# Fitting a nanobody to the loops of a DUF2703 protein

A binder at this site has a mixed chemical problem to solve. The target, a DUF2703 domain-containing protein from Nitrospiraceae, presents oily side chains, charged lysines and exposed backbone close together, much of it on loops. Covering the oily parts sheds water favorably, but any polar group buried along the way needs a new partner.

The target sequence: MIIEVFYFDGCPSYPKAVEQVQKVLKEERLDLSIDSVPVETHEEALAHRFLRSPTIRVNGLDIEVQARAREDFGLKCRLYQTGGILVGLPDANLIKESLRESLKE

The starting nanobody: QVQLAETGGGLVQPGGARTLSCAASESGVFINYMGWYRQAPGKPRELVAEIAFVGYAEYGDSLKGRFTISRDNAANTVNLQMNNLAPEDTALYYCNAEGLRNYELQHYWGQGTQVTVSS

Predicted complex (target, then binder):
Amino acid sequence: MIIEVFYFDGCPSYPKAVEQVQKVLKEERLDLSIDSVPVETHEEALAHRFLRSPTIRVNGLDIEVQARAREDFGLKCRLYQTGGILVGLPDANLIKESLRESLKE
Amino acid sequence: QVQLAETGGGLVQPGGARTLSCAASESGVFINYMGWYRQAPGKPRELVAEIAFVGYAEYGDSLKGRFTISRDNAANTVNLQMNNLAPEDTALYYCNAEGLRNYELQHYWGQGTQVTVSS
Repeated sequence: MIIEVFYFDGCPSYPKAVEQVQKVLKEERLDLSIDSVPVETHEEALAHRFLRSPTIRVNGLDIEVQARAREDFGLKCRLYQTGGILVGLPDANLIKESLRESLKE
Repeated sequence: QVQLAETGGGLVQPGGARTLSCAASESGVFINYMGWYRQAPGKPRELVAEIAFVGYAEYGDSLKGRFTISRDNAANTVNLQMNNLAPEDTALYYCNAEGLRNYELQHYWGQGTQVTVSS
């Protein structure tokens, strides 16, 4: 199982997103490392299909199922819908569900 | 509260140039992007340009490379250099910014600055 966190340098949400993934891994008793992938240019954003910062993938799949068809790639903050508001971080349950789904295969 | 201060509007002759400037003075907010929109009488507001924290810029379709946006992250200031101005560029130009306060989305708009291209 591969966990990747894509980000742009200076994104305030990136360190917090890594922290949140680490907490979920601990709760799920998974001993996995997180690959942090910096995205520095617009060309890299297109090549990685980077849906803004942070983007989190489990085995190459975005943790947000409905985002997997999106093509709004860019070097901007990503917004996640959490409890009716837009927040720069994914909800912990979104990460947890993605990890559990990957374990079912 | 409005925290964007716009400068640089005014009257200009056709073919002339203008620089619009906007400074954000909000503390405790990470400014994701800043930009400019414009609205001419009887027309909808349209994107002129926006620029991300990392310096990547996007422009509205109708500008044909005449406008350049730049950003100073240390000053939270955005500048719009407008060249070869024509009467169709006459509009109220609004600075805008999107940011995160405690990771939550915030939007900011300036009051607008008028640019008038006279014949």

Each candidate changes the best design so far and is compared with it. All structures and binding outcomes here are computed, and none has been confirmed by measurement. Numbering runs sequentially along each chain, without an antibody scheme, and residues belong to the binder unless marked as the target's.

## Around the target's Lys76 and Cys77

The first candidate makes the CDR1 change Asn32→Thr. In silico, its affinity falls far below that of the starting design. Asn32 rests against the target's Lys76 and Cys77 and hydrogen-bonds to the latter's backbone. With threonine, no reliable binding pose emerges, perhaps because its shorter, branched side chain cannot reach that backbone.

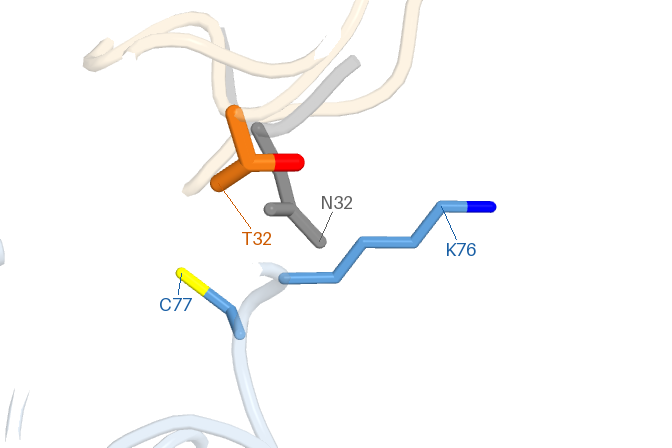
Asn32→Thr beside the target's Lys76 and Cys77, with the old side chain in gray, the new one in orange and target residues in blue. These views use one predicted model apiece and draw its polar contacts as dashes; the description keeps to bonds found in a majority of the models.

Next come Tyr33→Asn, Glu58→Pro and Leu100→Asn together. Set against the starting design, their predicted affinity comes out far behind. Originally, Tyr33 lies against the target's Lys76, Glu58 forms a salt bridge with it, and Leu100 covers the target's Cys77. The candidate has no dependable pose, and the blame cannot be divided among its changes.

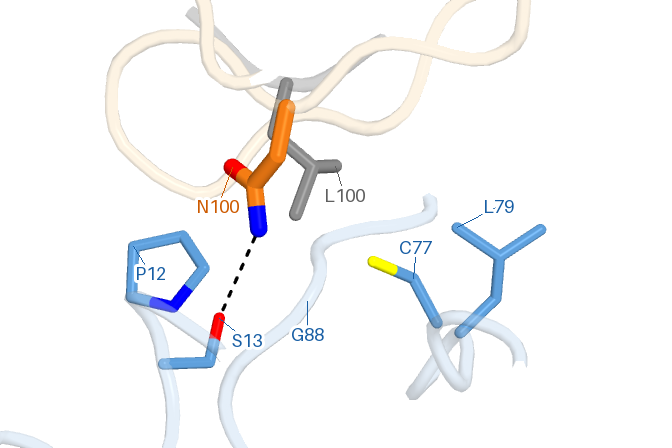
Leu100→Asn with the target's Pro12, Ser13, Cys77, Leu79 and Gly88.

With Glu50→Ile, Val54→Ile and Glu98→Phe included, the binder is expected to underperform the starting design badly. Glu50 also pairs with the target's Lys76, while Val54 meets its Phe8 and Leu75, and Glu98 grazes its Leu79. Removing the salt bridge is a plausible cost, but the pose is too uncertain to single out a cause.

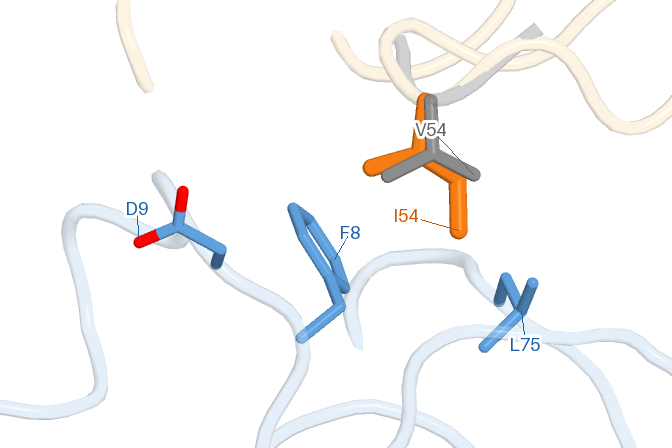
Val54→Ile, laid onto the earlier design's pose, near the target's Phe8, Asp9 and Leu75.

## CDR2, from the target's His42 to its Leu75

As I read the prediction, Tyr56→Thr is a loss for binding. Tyr56 leans on the target's His42 and hydrogen-bonds to it. Threonine also has a hydroxyl, but apparently lacks the reach, and makes no lasting contact with the target.

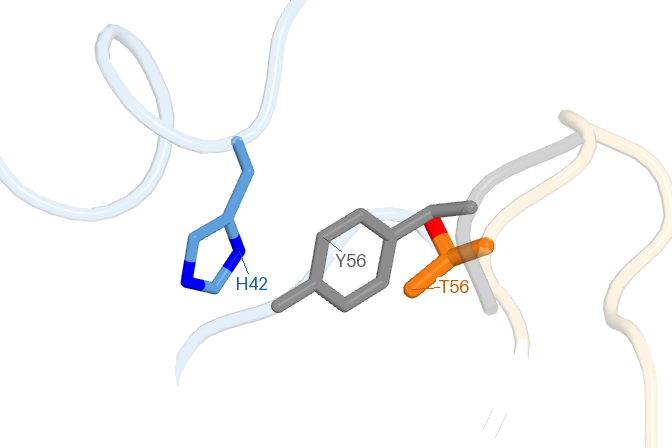
Tyr56→Thr near the target's His42.

The Ala52→Val change boosts predicted affinity. Alanine only brushes the target's Leu75 and Lys76, whereas valine settles against Lys76. A lysine has a long hydrocarbon stem beneath its charge, and the added carbons probably fill a gap beside it. This becomes the best design so far.

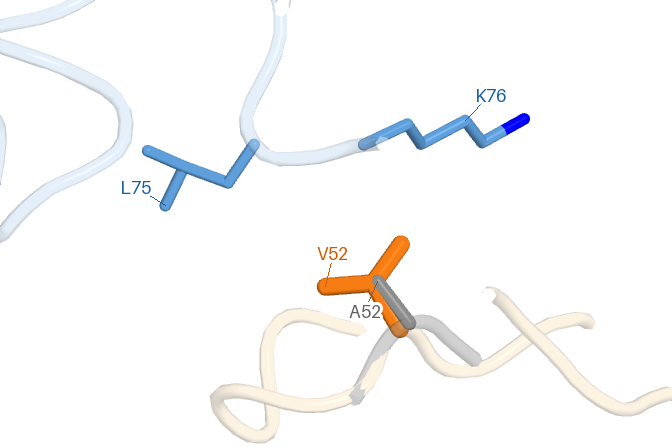
Ala52→Val beside the target's Leu75 and Lys76.

## CDR3 and CDR1 on neighboring patches

Glu104→Val, in CDR3, versus the best design so far: equivalent in predicted binding. Both side chains touch the target's Ile85, so the charge seems to matter little here. The change is not kept.

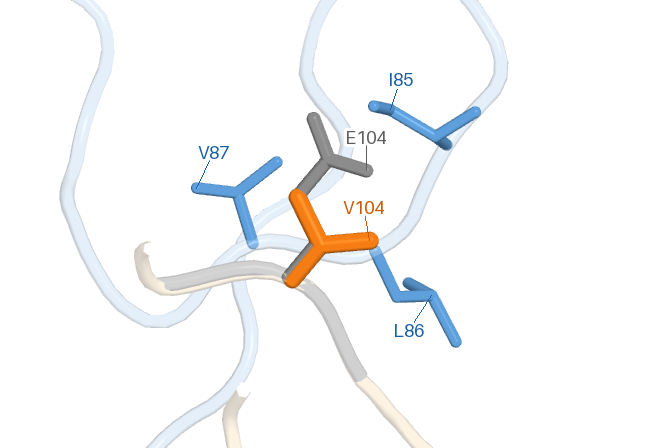
Glu104→Val with the target's Ile85, Leu86 and Val87.

Another candidate combines Glu98→Arg, Leu100→Met and Leu105→Val. Its computed affinity declines steeply. Before the changes, Glu98 skims the target's Leu79, and Leu100 covers its Cys77 and Gly88. Leu105 touches the target's Leu79 and Leu86, with a backbone-to-backbone hydrogen bond to the latter. No trustworthy pose remains to show whether the charge reversal or the reshaped side chains are responsible.

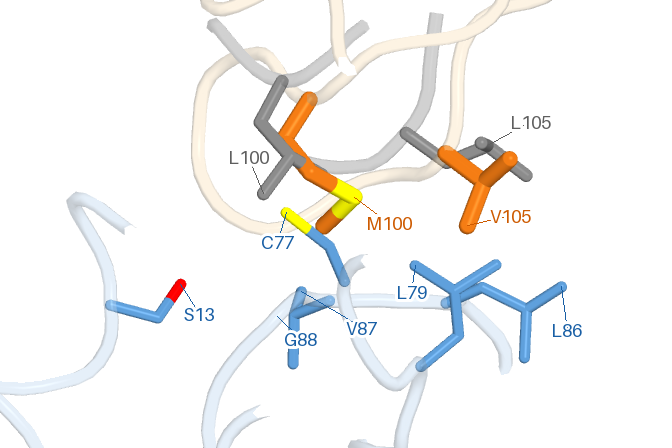
Leu100→Met and Leu105→Val, laid onto the earlier design's pose, with the target's Cys77, Leu79, Leu86 and Gly88.

The modelled affinity of Tyr33→Phe comes out even with the best design so far. Either ring lies against the target's Lys76, suggesting that the hydroxyl adds little. Tyrosine stays.

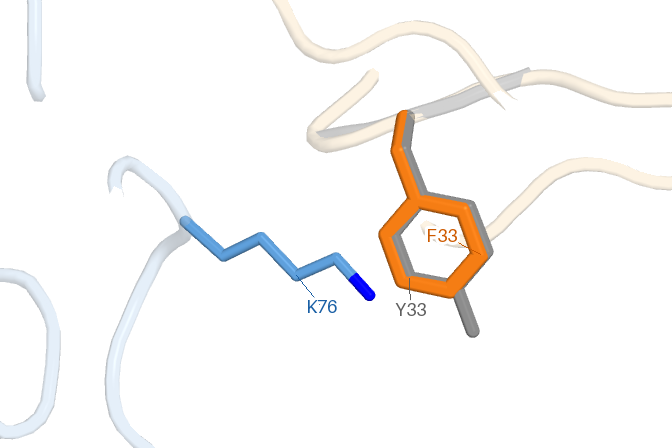
Tyr33→Phe beside the target's Lys76.

With Leu100→Gln, the binder is predicted to underperform the best design so far. Glutamine gains a hydrogen bond to the target's Ser13 but gives up leucine's contacts with its Cys77 and Gly88. Further along the loop, Glu104 leaves the target's Ile85, and Leu105 loses both its packing and its backbone bond with the target's Leu86. The new bond seems a poor trade for a well-seated CDR3.

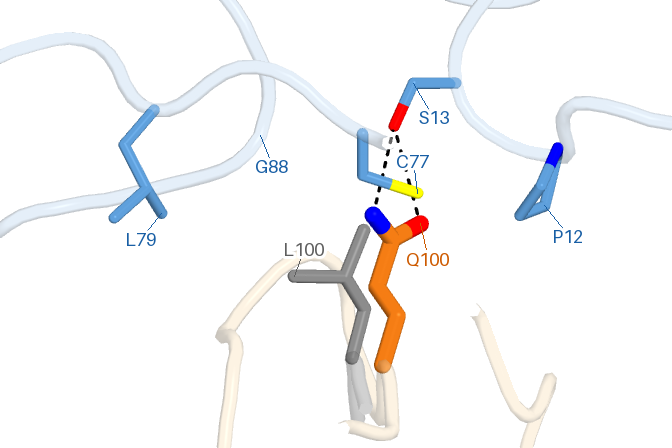
Leu100→Gln among the target's Pro12, Ser13, Cys77, Leu79 and Gly88.

Taken together, Phe53→Tyr, Glu104→Val and Leu105→Ala are a predicted gain for binding. Tyr53 keeps phenylalanine's contact with the target's Phe8 and also reaches its Gly10. Val104 still touches the target's Ile85, and Ala105 retains leucine's contacts with the target's Leu79 and Leu86, backbone bond included. Glu104→Val was neutral alone, which points toward the other changes or the combination, but none can claim sole credit. All three carry forward.

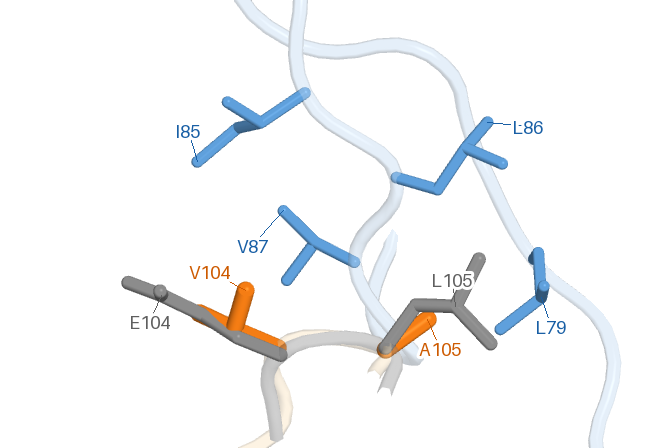
Leu105→Ala and Glu104→Val with the target's Leu79, Ile85, Leu86 and Val87.

## Aromatic side chains across the site

On this updated design, Tyr33→Phe leaves predicted affinity about the same. The ring again meets the target's Lys76 with or without its hydroxyl, and the change is not kept.

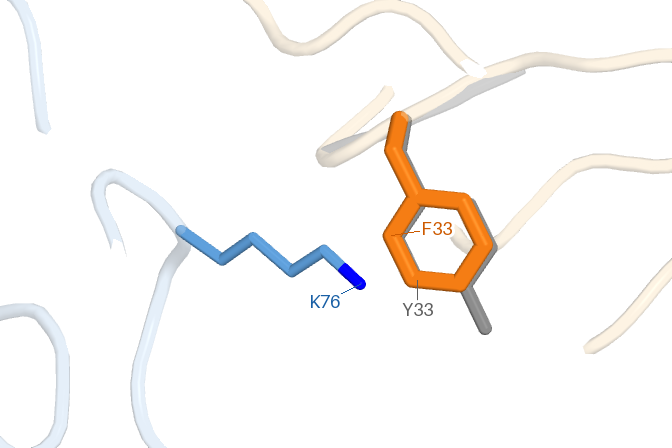
Tyr33→Phe next to the target's Lys76.

Tyr33→Trp versus the best design so far: also equivalent in the prediction. The larger ring rests on the same target lysine and finds no new partner. The position appears to accept different aromatics equally, and tyrosine remains.

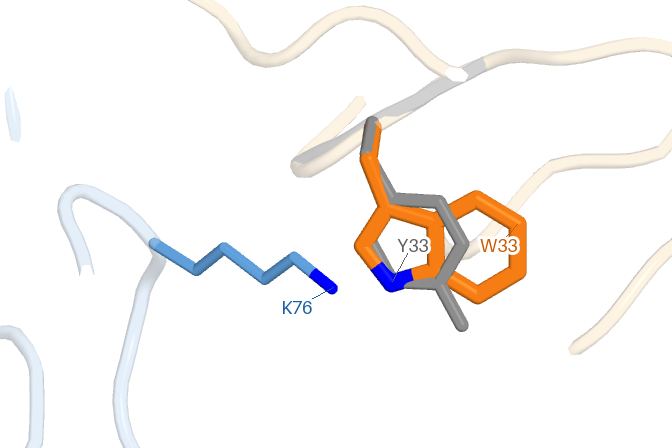
Tyr33→Trp next to the target's Lys76.

The next candidate carries Tyr33→Phe, Tyr53→Asn and Tyr103→Arg. In silico, its affinity drops sharply. Phe33 still meets the target's Lys76, but Asn53 loses tyrosine's hold on the target's Phe8 and Gly10. Arg103 keeps the backbone bond to the target's Gly88 and the contact with its Leu89, while losing its Ser13 and Lys16, where like charges may repel. Since Tyr33→Phe is neutral alone, the lost rings at 53 and 103 are the likelier causes, separately or together.

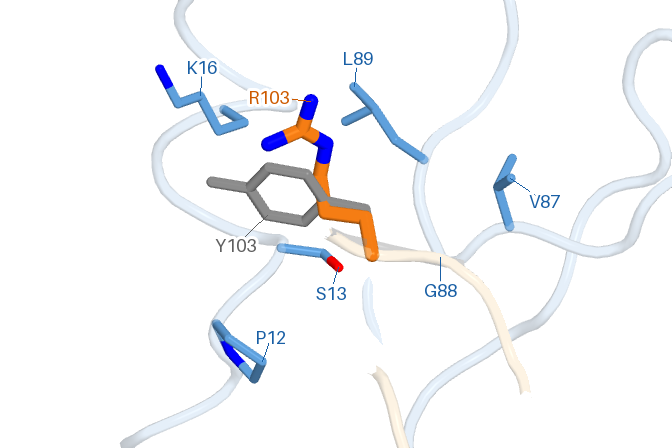
Tyr103→Arg with the target's Ser13, Lys16, Gly88 and Leu89.

## The target's Leu75 to Cys77 loop and nearby Phe8

The predicted affinity of Val52→Ile comes out behind the best design so far. Isoleucine keeps valine's contact with the target's Lys76 and adds its Leu75, but Tyr56 loses its hydrogen bond to the target's His42. The extra bulk may nudge CDR2 out of place.

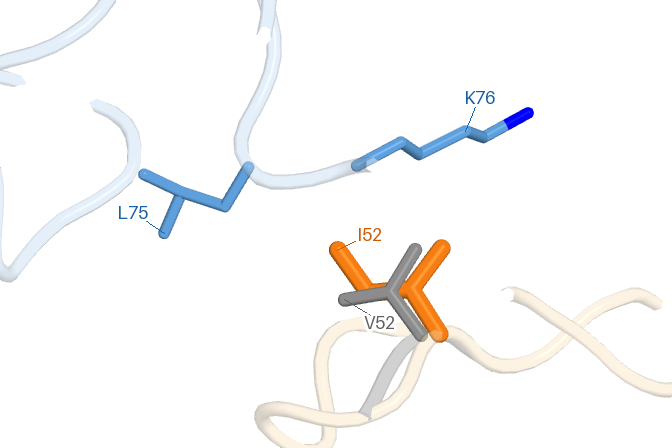
Val52→Ile beside the target's Leu75 and Lys76.

With Asn32→Val, Tyr33→Asn and Leu100→Ile, the binder is expected to fall far short of the best design so far. Val32 still touches the target's Lys76 and Cys77, Asn33 its Lys76, and Ile100 its Cys77. However, valine's side chain cannot hydrogen-bond to the backbone of the target's Cys77, and Phe30 loses contact with that cysteine. The missing bond fits the threonine result, though the other changes may contribute.

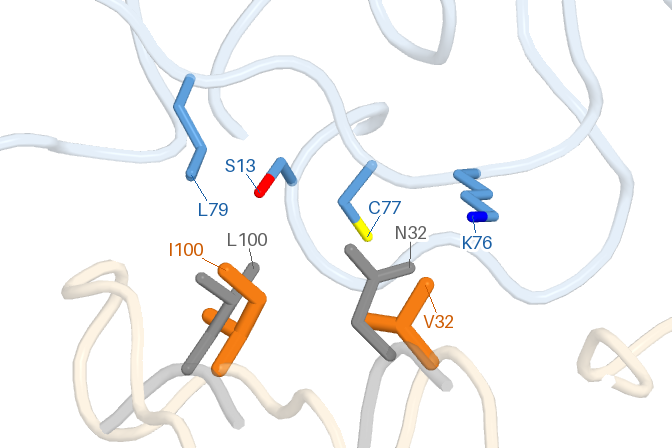
Asn32→Val and Leu100→Ile with the target's Ser13, Lys76, Cys77 and Leu79.

By my reading of the model, Val52→Asp is a large loss for binding. Aspartate touches the target's Lys76, as valine does, but forms no salt bridge. Meanwhile Val54 slips off the target's Phe8, and Tyr56 loses its bond to the target's His42. Stripping water from an unpaired charge is costly, which may explain why this snug spot prefers valine.

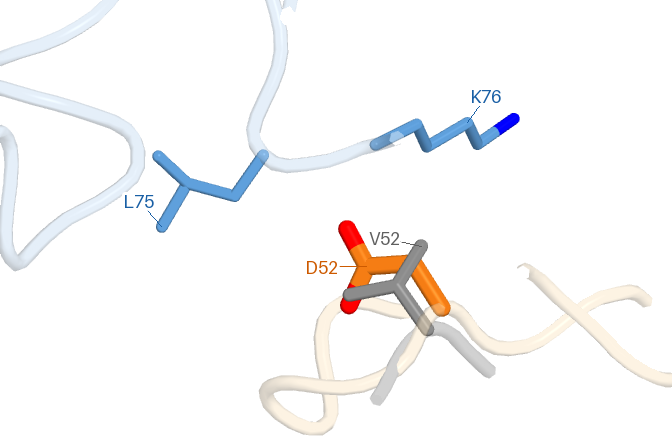
Val52→Asp beside the target's Leu75 and Lys76.

The Asn32→Asp change raises predicted affinity. Aspartate has nearly asparagine's shape and preserves the contacts with the target's Lys76 and Cys77, including the hydrogen bond to the cysteine's backbone. Leu100 also regains a contact with the target's Gly88. A carboxylate may accept that hydrogen bond more strongly and suit the nearby positive charge, although no salt bridge appears. The change is kept.

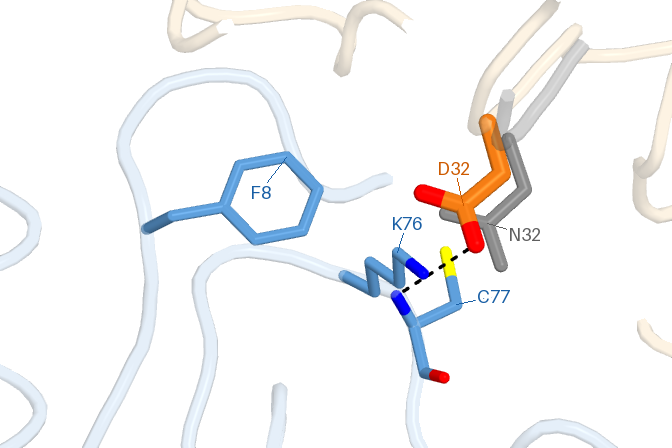
Asn32→Asp with the target's Phe8, Lys76 and Cys77.

Phe30→Pro, in CDR1, versus the best design so far: predicted to be weaker. Phenylalanine spans the target's Phe8, Pro12 and Cys77, while proline reaches only Pro12. Tyr53 picks up the target's Gly10, whose contact had lapsed, but Leu100 lets go of its Gly88. Proline is probably too compact to cover this hydrophobic patch.

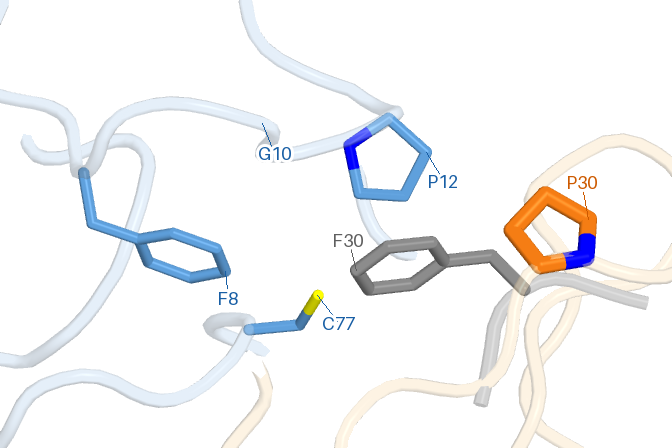
Phe30→Pro with the target's Phe8, Gly10, Pro12 and Cys77.

## The whole interface

The best design overall carries Asn32→Asp, Ala52→Val, Phe53→Tyr, Glu104→Val and Leu105→Ala. It is predicted to bind far better than the start, with a confidently modelled interface.

Its sequence: QVQLAETGGGLVQPGGARTLSCAASESGVFIDYMGWYRQAPGKPRELVAEIVYVGYAEYGDSLKGRFTISRDNAANTVNLQMNNLAPEDTALYYCNAEGLRNYVAQHYWGQGTQVTVSS

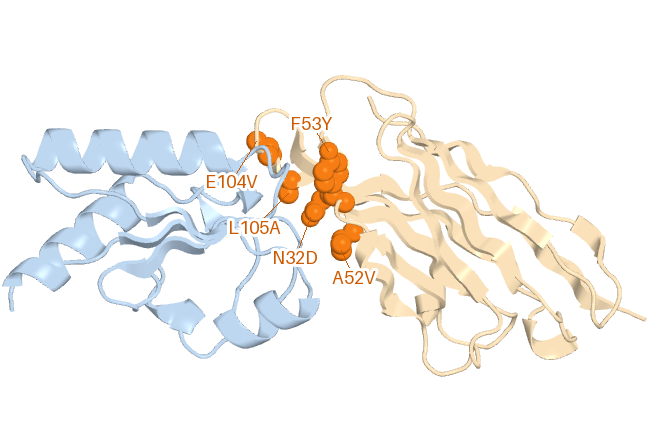
The final complex, with the target in pale blue, the binder in pale orange and side chains that differ from the start as orange spheres.

The predictions favor a binder that surrounds the target's Lys76 and Cys77. That means a hydrogen-bond acceptor of the right reach at 32, preferably aspartate, an aromatic ring at 33, valine at 52 and leucine at 100. Glu50 supplies a salt bridge, though it was never changed alone.

Around that center, the favored design covers the target's Phe8 with Phe30, Tyr53 and Val54, and its His42 with Tyr56. In CDR3, Tyr103 spans the target's Ser13, Lys16 and Leu89, while the backbones of 103 and 105 bond to the target's Gly88 and Leu86. Alanine suffices at 105 in this combination, and 104 accepts glutamate or valine.

The predictions argue against threonine at 32, extra bulk or negative charge at 52, glutamine at 100, and trading the rings at 30 or 56 for small side chains. They also caution against a new contact that comes at the cost of an existing one elsewhere in the loop.